# Fitting a nanobody to a bacterial carrier domain

The starting design is a 118-residue nanobody (VHH) that sits against a mostly helical surface of its target, a bacterial carrier domain-containing protein.

Target sequence: MTNFEKIALLEEMMELGEGSLSEETVLADIEEWDSMAALSLIFLMSENFGKELKGPQIRKLKTIKDIIDIMV

Starting design: EVQLVESGGGLVQPGGSLRLSCAASDYTSSIRIFGWYRQAPGKGREFVAAISSSGITYYADSVKGRFTISRDNSKNTVYLQMNSLRAEDTAVYYCAAVPYGGKWKWYWGQGTQVTVSS

All structures and outcomes here are computed predictions, untested by experiment. Residues are numbered sequentially along each chain, not by an antibody scheme.

The binder's I33, A50 and S52 gather around target F43, while its F47, A50 and W106 cover target L39 and its Y58 meets target I42. Framework residues Y37 and W108 join W106 against target M36. In CDR3, W104 rests on target M13 and L44, and both W104 and W106 hydrogen-bond to target S40. Target E47 forms a salt bridge with the binder's R32 and a hydrogen bond with its Y100.

## The loops bordering target F43 and E47

Problem: Does the I51V mutant hold on to the target more tightly?

Solution: Seemingly not; its predicted grip stays similar. In CDR2, isoleucine only grazes target F43, and the smaller valine does the same. The starting design remains the current lead.

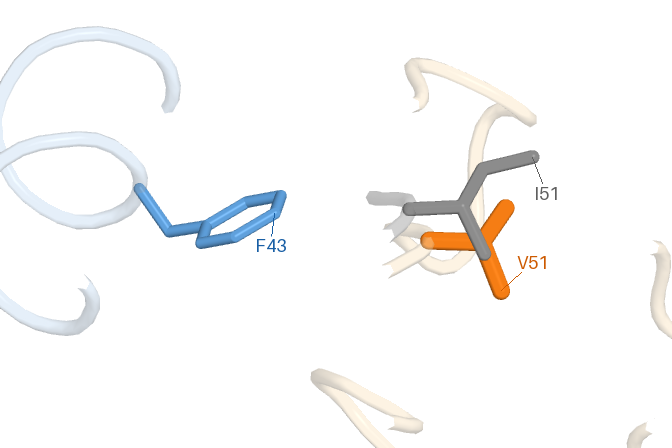
Binder replacement I51V beside target F43, with the old side chain gray, the new one orange and the target's residues blue. Only one of the repeated predictions is pictured each time, with dashes for its possible hydrogen bonds; the text counts only contacts that most of the models share.

Problem: What is the expected affinity change for the Y100M mutant?

Solution: None to speak of. The CDR3 tyrosine leans on target E47 and hydrogen-bonds to it, whereas methionine finds no lasting contact. Those interactions appear dispensable here, and the current lead is unchanged.

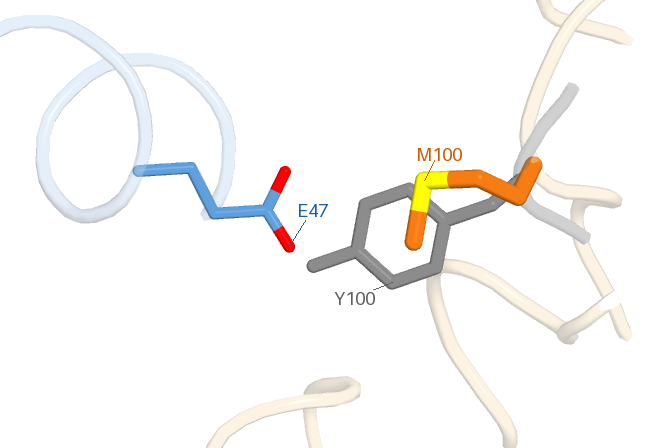
Binder replacement Y100M, shown with target E47.

Problem: Does I51K weaken predicted binding?

Solution: No, modelled binding looks unaffected. Lysine brushes target F43 as lightly as isoleucine does. Since neither shrinking this side chain nor charging it matters, it probably contributes little to the interface. The current lead keeps I51.

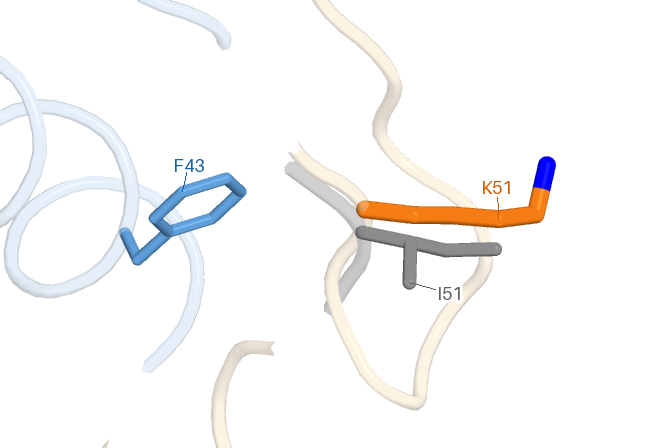
Binder replacement I51K, shown with target F43.

Problem: Is the I56S mutant predicted to enhance binding to the target?

Solution: No, computed binding is unaltered. This CDR2 isoleucine skims target F43, S46 and E52, and the short, polar serine makes no stable contact. Such faint touches seem to cost little when lost from the starting design. The replacement is not kept.

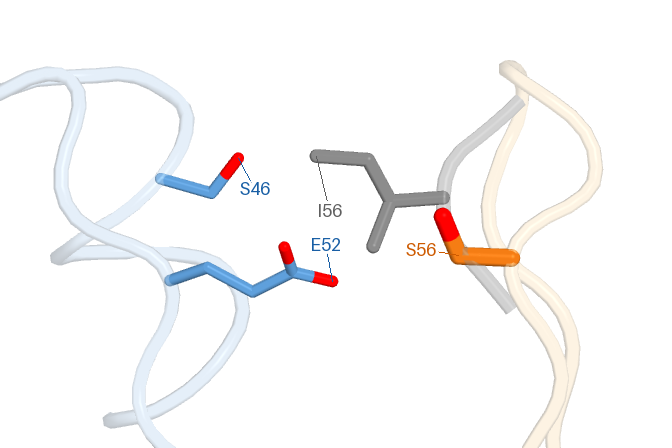
Binder replacement I56S, shown with target S46 and E52.

Problem: Does the Y100G mutant grip the target more tightly?

Solution: Seemingly not; its modelled hold is much the same. Glycine removes the side chain altogether, along with its packing and hydrogen bond at target E47. As with methionine, this suggests that a visible hydrogen bond need not add much, perhaps because water can serve instead. The current lead stands.

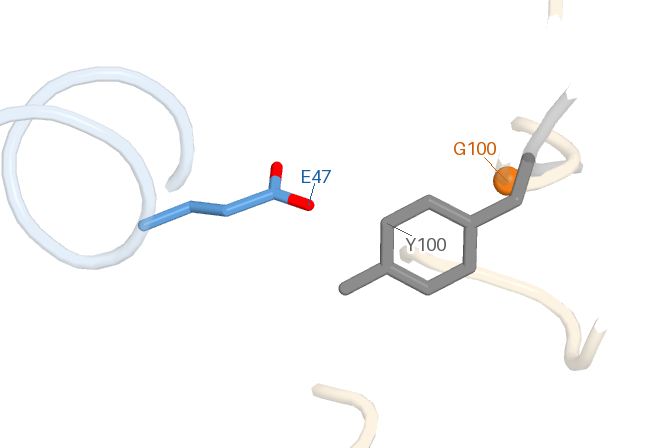
Binder replacement Y100G, shown with target E47.

Problem: What affinity change is expected for the S29F mutant?

Solution: Hardly any. Neither serine nor phenylalanine engages the target from this CDR1 position, so the added ring has no partner there. Elsewhere, binder Y100 stops resting against target E47. The starting design is still the current lead.

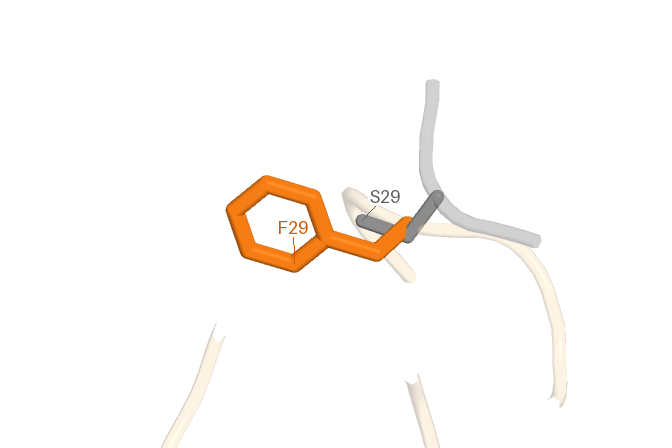
Binder replacement S29F, with no target residue close enough to be drawn.

## Around the ring of target F43

Problem: Does S52I weaken predicted binding?

Solution: No, it is predicted to strengthen it greatly. Both side chains lie against target F43 from CDR2, but isoleucine offers the ring more nonpolar surface, which may help.

Other contacts shift too. Binder R32 leaves target E47, giving up its salt bridge, and settles on target F43. Binder I33 reaches target L39, and binder Y37 trades contact with target M36 for a hydrogen bond to target S35. The gain could owe as much to this reseating as to the new side chain. The S52I mutant becomes the current lead.

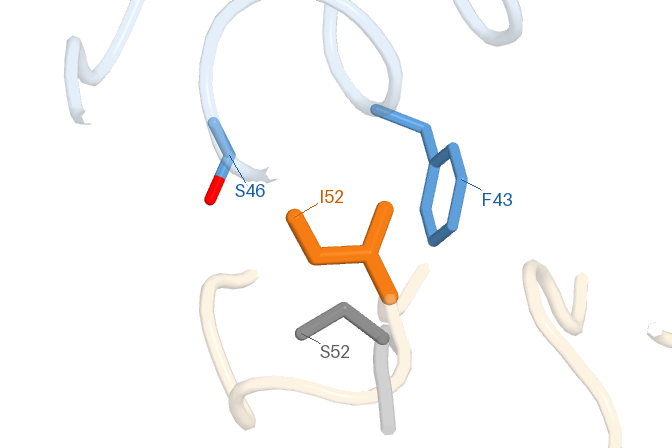
Binder replacement S52I, shown with target F43 and S46.

Problem: Does the S30G mutant enhance modelled binding to the target?

Solution: No, predicted binding stays level. This CDR1 position has no settled contact with the target before or after. Binder Y37 loses touch with target L39 and binder Y100 loses its hydrogen bond to target E47, at no evident net cost. The current lead keeps S30.

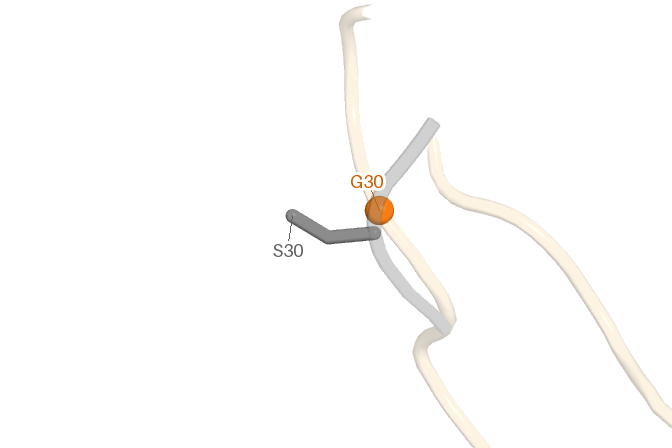
Binder replacement S30G, with no target residue near enough to be drawn.

Problem: Does the I33T mutant hold the target more firmly?

Solution: Seemingly not; its predicted grip loosens sharply. In the current lead, this CDR1 isoleucine spans target L39 and F43. Threonine is smaller and brings a hydroxyl to that greasy patch, a likely mismatch. The mutant cannot be placed reliably on the target, so its contacts are unknown, and I33 stays.

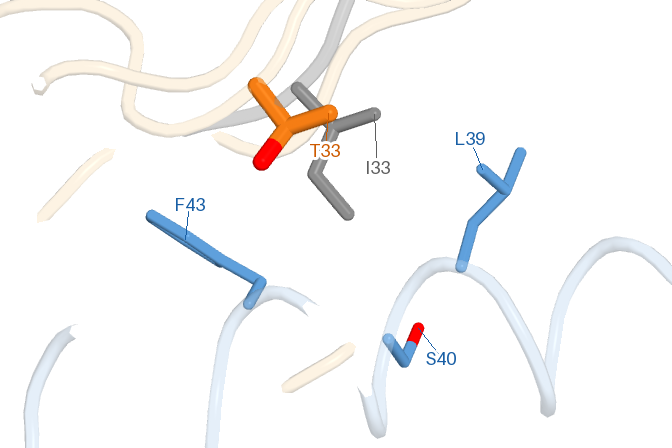
Binder replacement I33T, shown with target L39, S40 and F43.

Problem: What is the expected affinity change for the Y100R mutant?

Solution: A decrease. In the current lead, the tyrosine lies against target F43 and E47 and hydrogen-bonds to the latter. Arginine exchanges all this for a salt bridge to E47, and pairing charges may not repay the lost packing. Methionine and glycine are tolerated in the starting design, but there the tyrosine lacks the F43 contact, which could explain the difference. Y100 is retained.

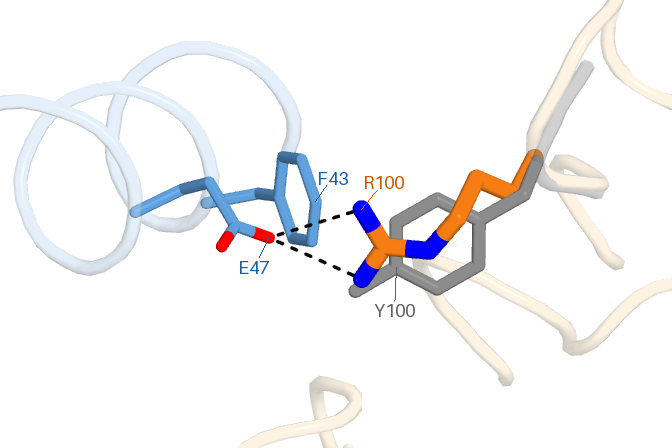
Binder replacement Y100R, shown with target F43 and E47.

Problem: Does I52N weaken computed binding?

Solution: No, predicted binding strengthens. Asparagine keeps the contact with target F43 while the interface moves back toward its starting arrangement. Binder R32 leaves F43 and regains its salt bridge to target E47, binder Y37 returns from target S35 to M36, and binder A50 meets F43. Binder I33 lets go of target L39.

Hydrophobicity alone therefore cannot explain position 52. A medium-sized side chain may fit the ring better than serine, with asparagine also accommodating the salt bridge. This mutant becomes the current lead.

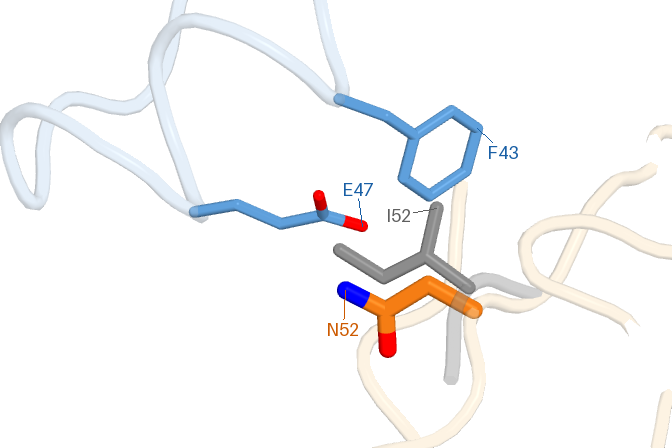
Binder replacement I52N with target F43 and E47, the old binder laid onto the new pose.

## CDR1 and CDR2 along the target helix

Problem: Is the Y58D mutant expected to enhance binding to the target?

Solution: No, it greatly reduces predicted binding. The CDR2 tyrosine covers target I42 and F43 in the current lead, while no dependable arrangement emerges for the mutant. Aspartate removes the broad ring and brings a negative charge toward nonpolar side chains, and either could be costly. The current lead keeps Y58.

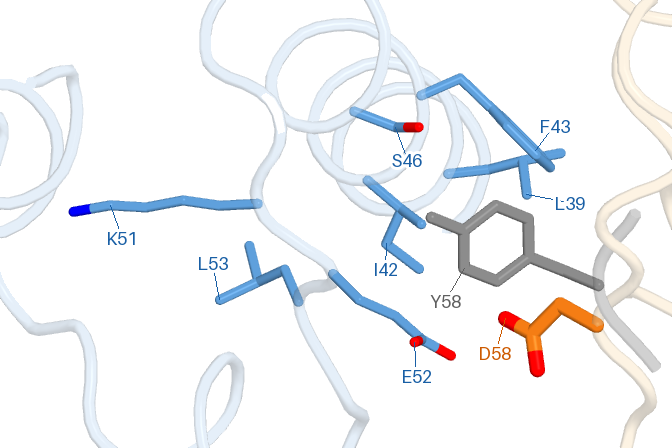
Binder replacement Y58D, shown with target L39, I42, F43, S46, K51, E52 and L53.

Problem: Does the I56N mutant hold on to the target more tightly?

Solution: Seemingly not; its modelled grip is far looser. Isoleucine only brushes target F43 and S46, yet with asparagine the binder's placement becomes uncertain. Those light contacts do not explain so large a loss. Nor does polarity alone, since serine is tolerated here in the starting design, although position 52 has since changed. The replacement is dropped.

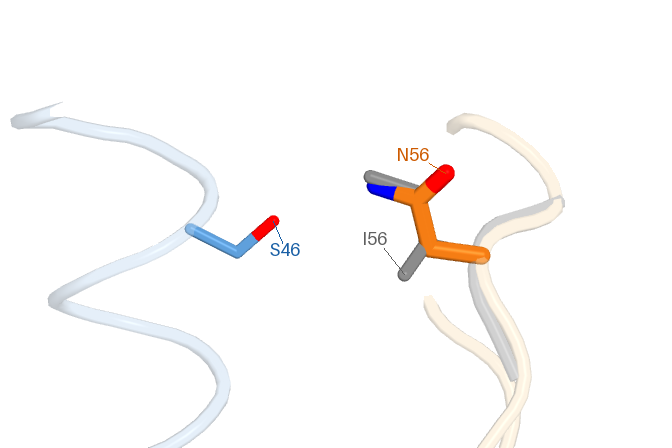
Binder replacement I56N with target S46, the mutant laid onto the earlier design's pose.

Problem: What affinity change is expected for the N52R mutant?

Solution: A large decrease. Asparagine sits against target F43, whereas the arginine mutant has no trustworthy position from which to read contacts. The long, charged side chain may be too much for a site that accepts serine, isoleucine and asparagine, even with target glutamates nearby. N52 stays in the current lead.

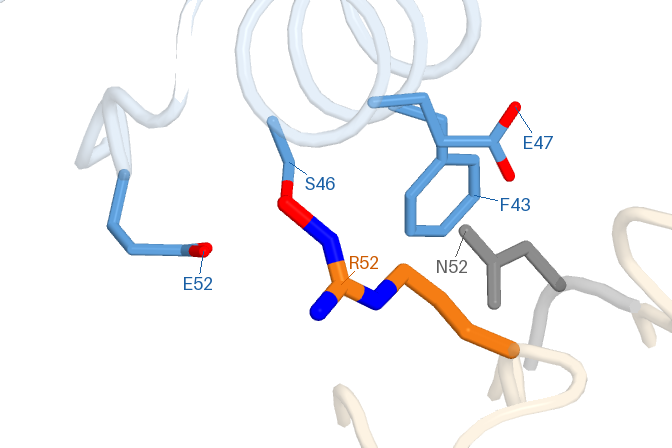
Binder replacement N52R, shown with target F43, S46, E47 and E52.

Problem: Does R32K weaken predicted binding?

Solution: Yes, computed binding falls steeply. The CDR1 arginine forms a salt bridge with target E47, and how the lysine mutant sits is unresolved. Lysine preserves the charge, so arginine's reach or its flat, hydrogen-bonding tip probably matters. The bridge may not be the whole story, since the S52I mutant does well without it. R32 is retained.

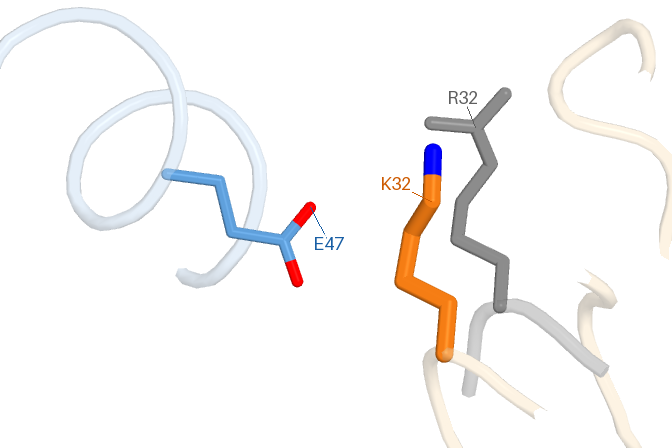
Binder replacement R32K, shown with target E47.

Problem: Does the I56V mutant enhance modelled binding to the target?

Solution: Yes, it enhances predicted binding. Valine grazes target F43 and S46 just as isoleucine does, so the contacts do not explain the gain. A slightly smaller side chain that remains branched and nonpolar may fit this edge more comfortably. The replacement joins N52 in the current lead.

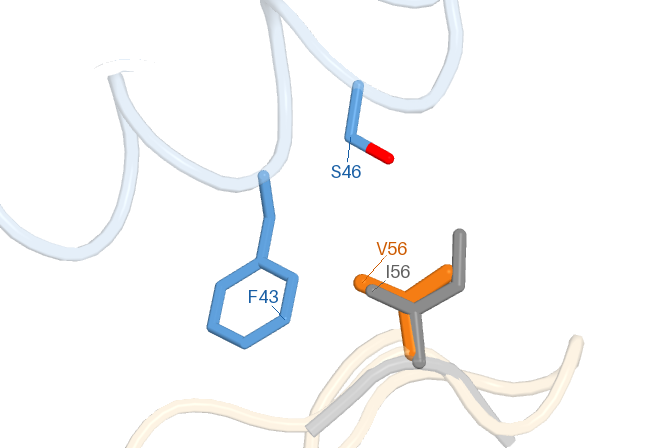
Binder replacement I56V, shown with target F43 and S46.

## The whole interface

The best design overall carries S52N and I56V and is predicted to bind far better than the starting design.

Final sequence: EVQLVESGGGLVQPGGSLRLSCAASDYTSSIRIFGWYRQAPGKGREFVAAINSSGVTYYADSVKGRFTISRDNSKNTVYLQMNSLRAEDTAVYYCAAVPYGGKWKWYWGQGTQVTVSS

Its interface is modelled with confidence and retains most of the original contacts. In CDR3, K103 now lies against target E12 and E15, K105 meets E15, and W104 touches E12 and shares a backbone hydrogen bond with it. These additions cannot be traced to a particular replacement.

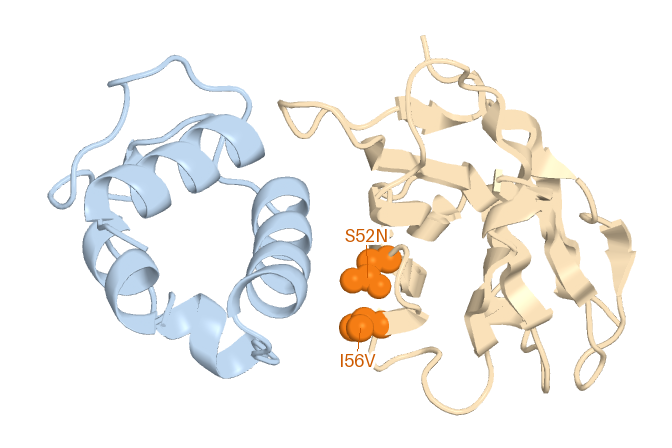
The whole final complex, with the target pale blue, the binder pale orange and the side chains that differ from the start as orange spheres.

The predictions favor a binder that covers target M36, L39, I42 and F43 with nonpolar and aromatic side chains. The clearest evidence is for binder I33 and Y58. Its Y37, F47, A50, W104, W106 and W108 also line the interface, though no mutant tests them. Binder position 52 does best with a medium-sized side chain against target F43, asparagine ahead of isoleucine. Alongside that asparagine, binder position 56 prefers valine, and position 32 prefers arginine opposite target E47.

The replacements tried at binder positions 29, 30 and 51 bring no predicted benefit, and the value of Y100 seems to depend on its surroundings. The predictions argue against threonine at 33 or aspartate at 58 in the nonpolar patch, arginine at 52 or 100, asparagine at 56, and treating lysine as a stand-in for R32.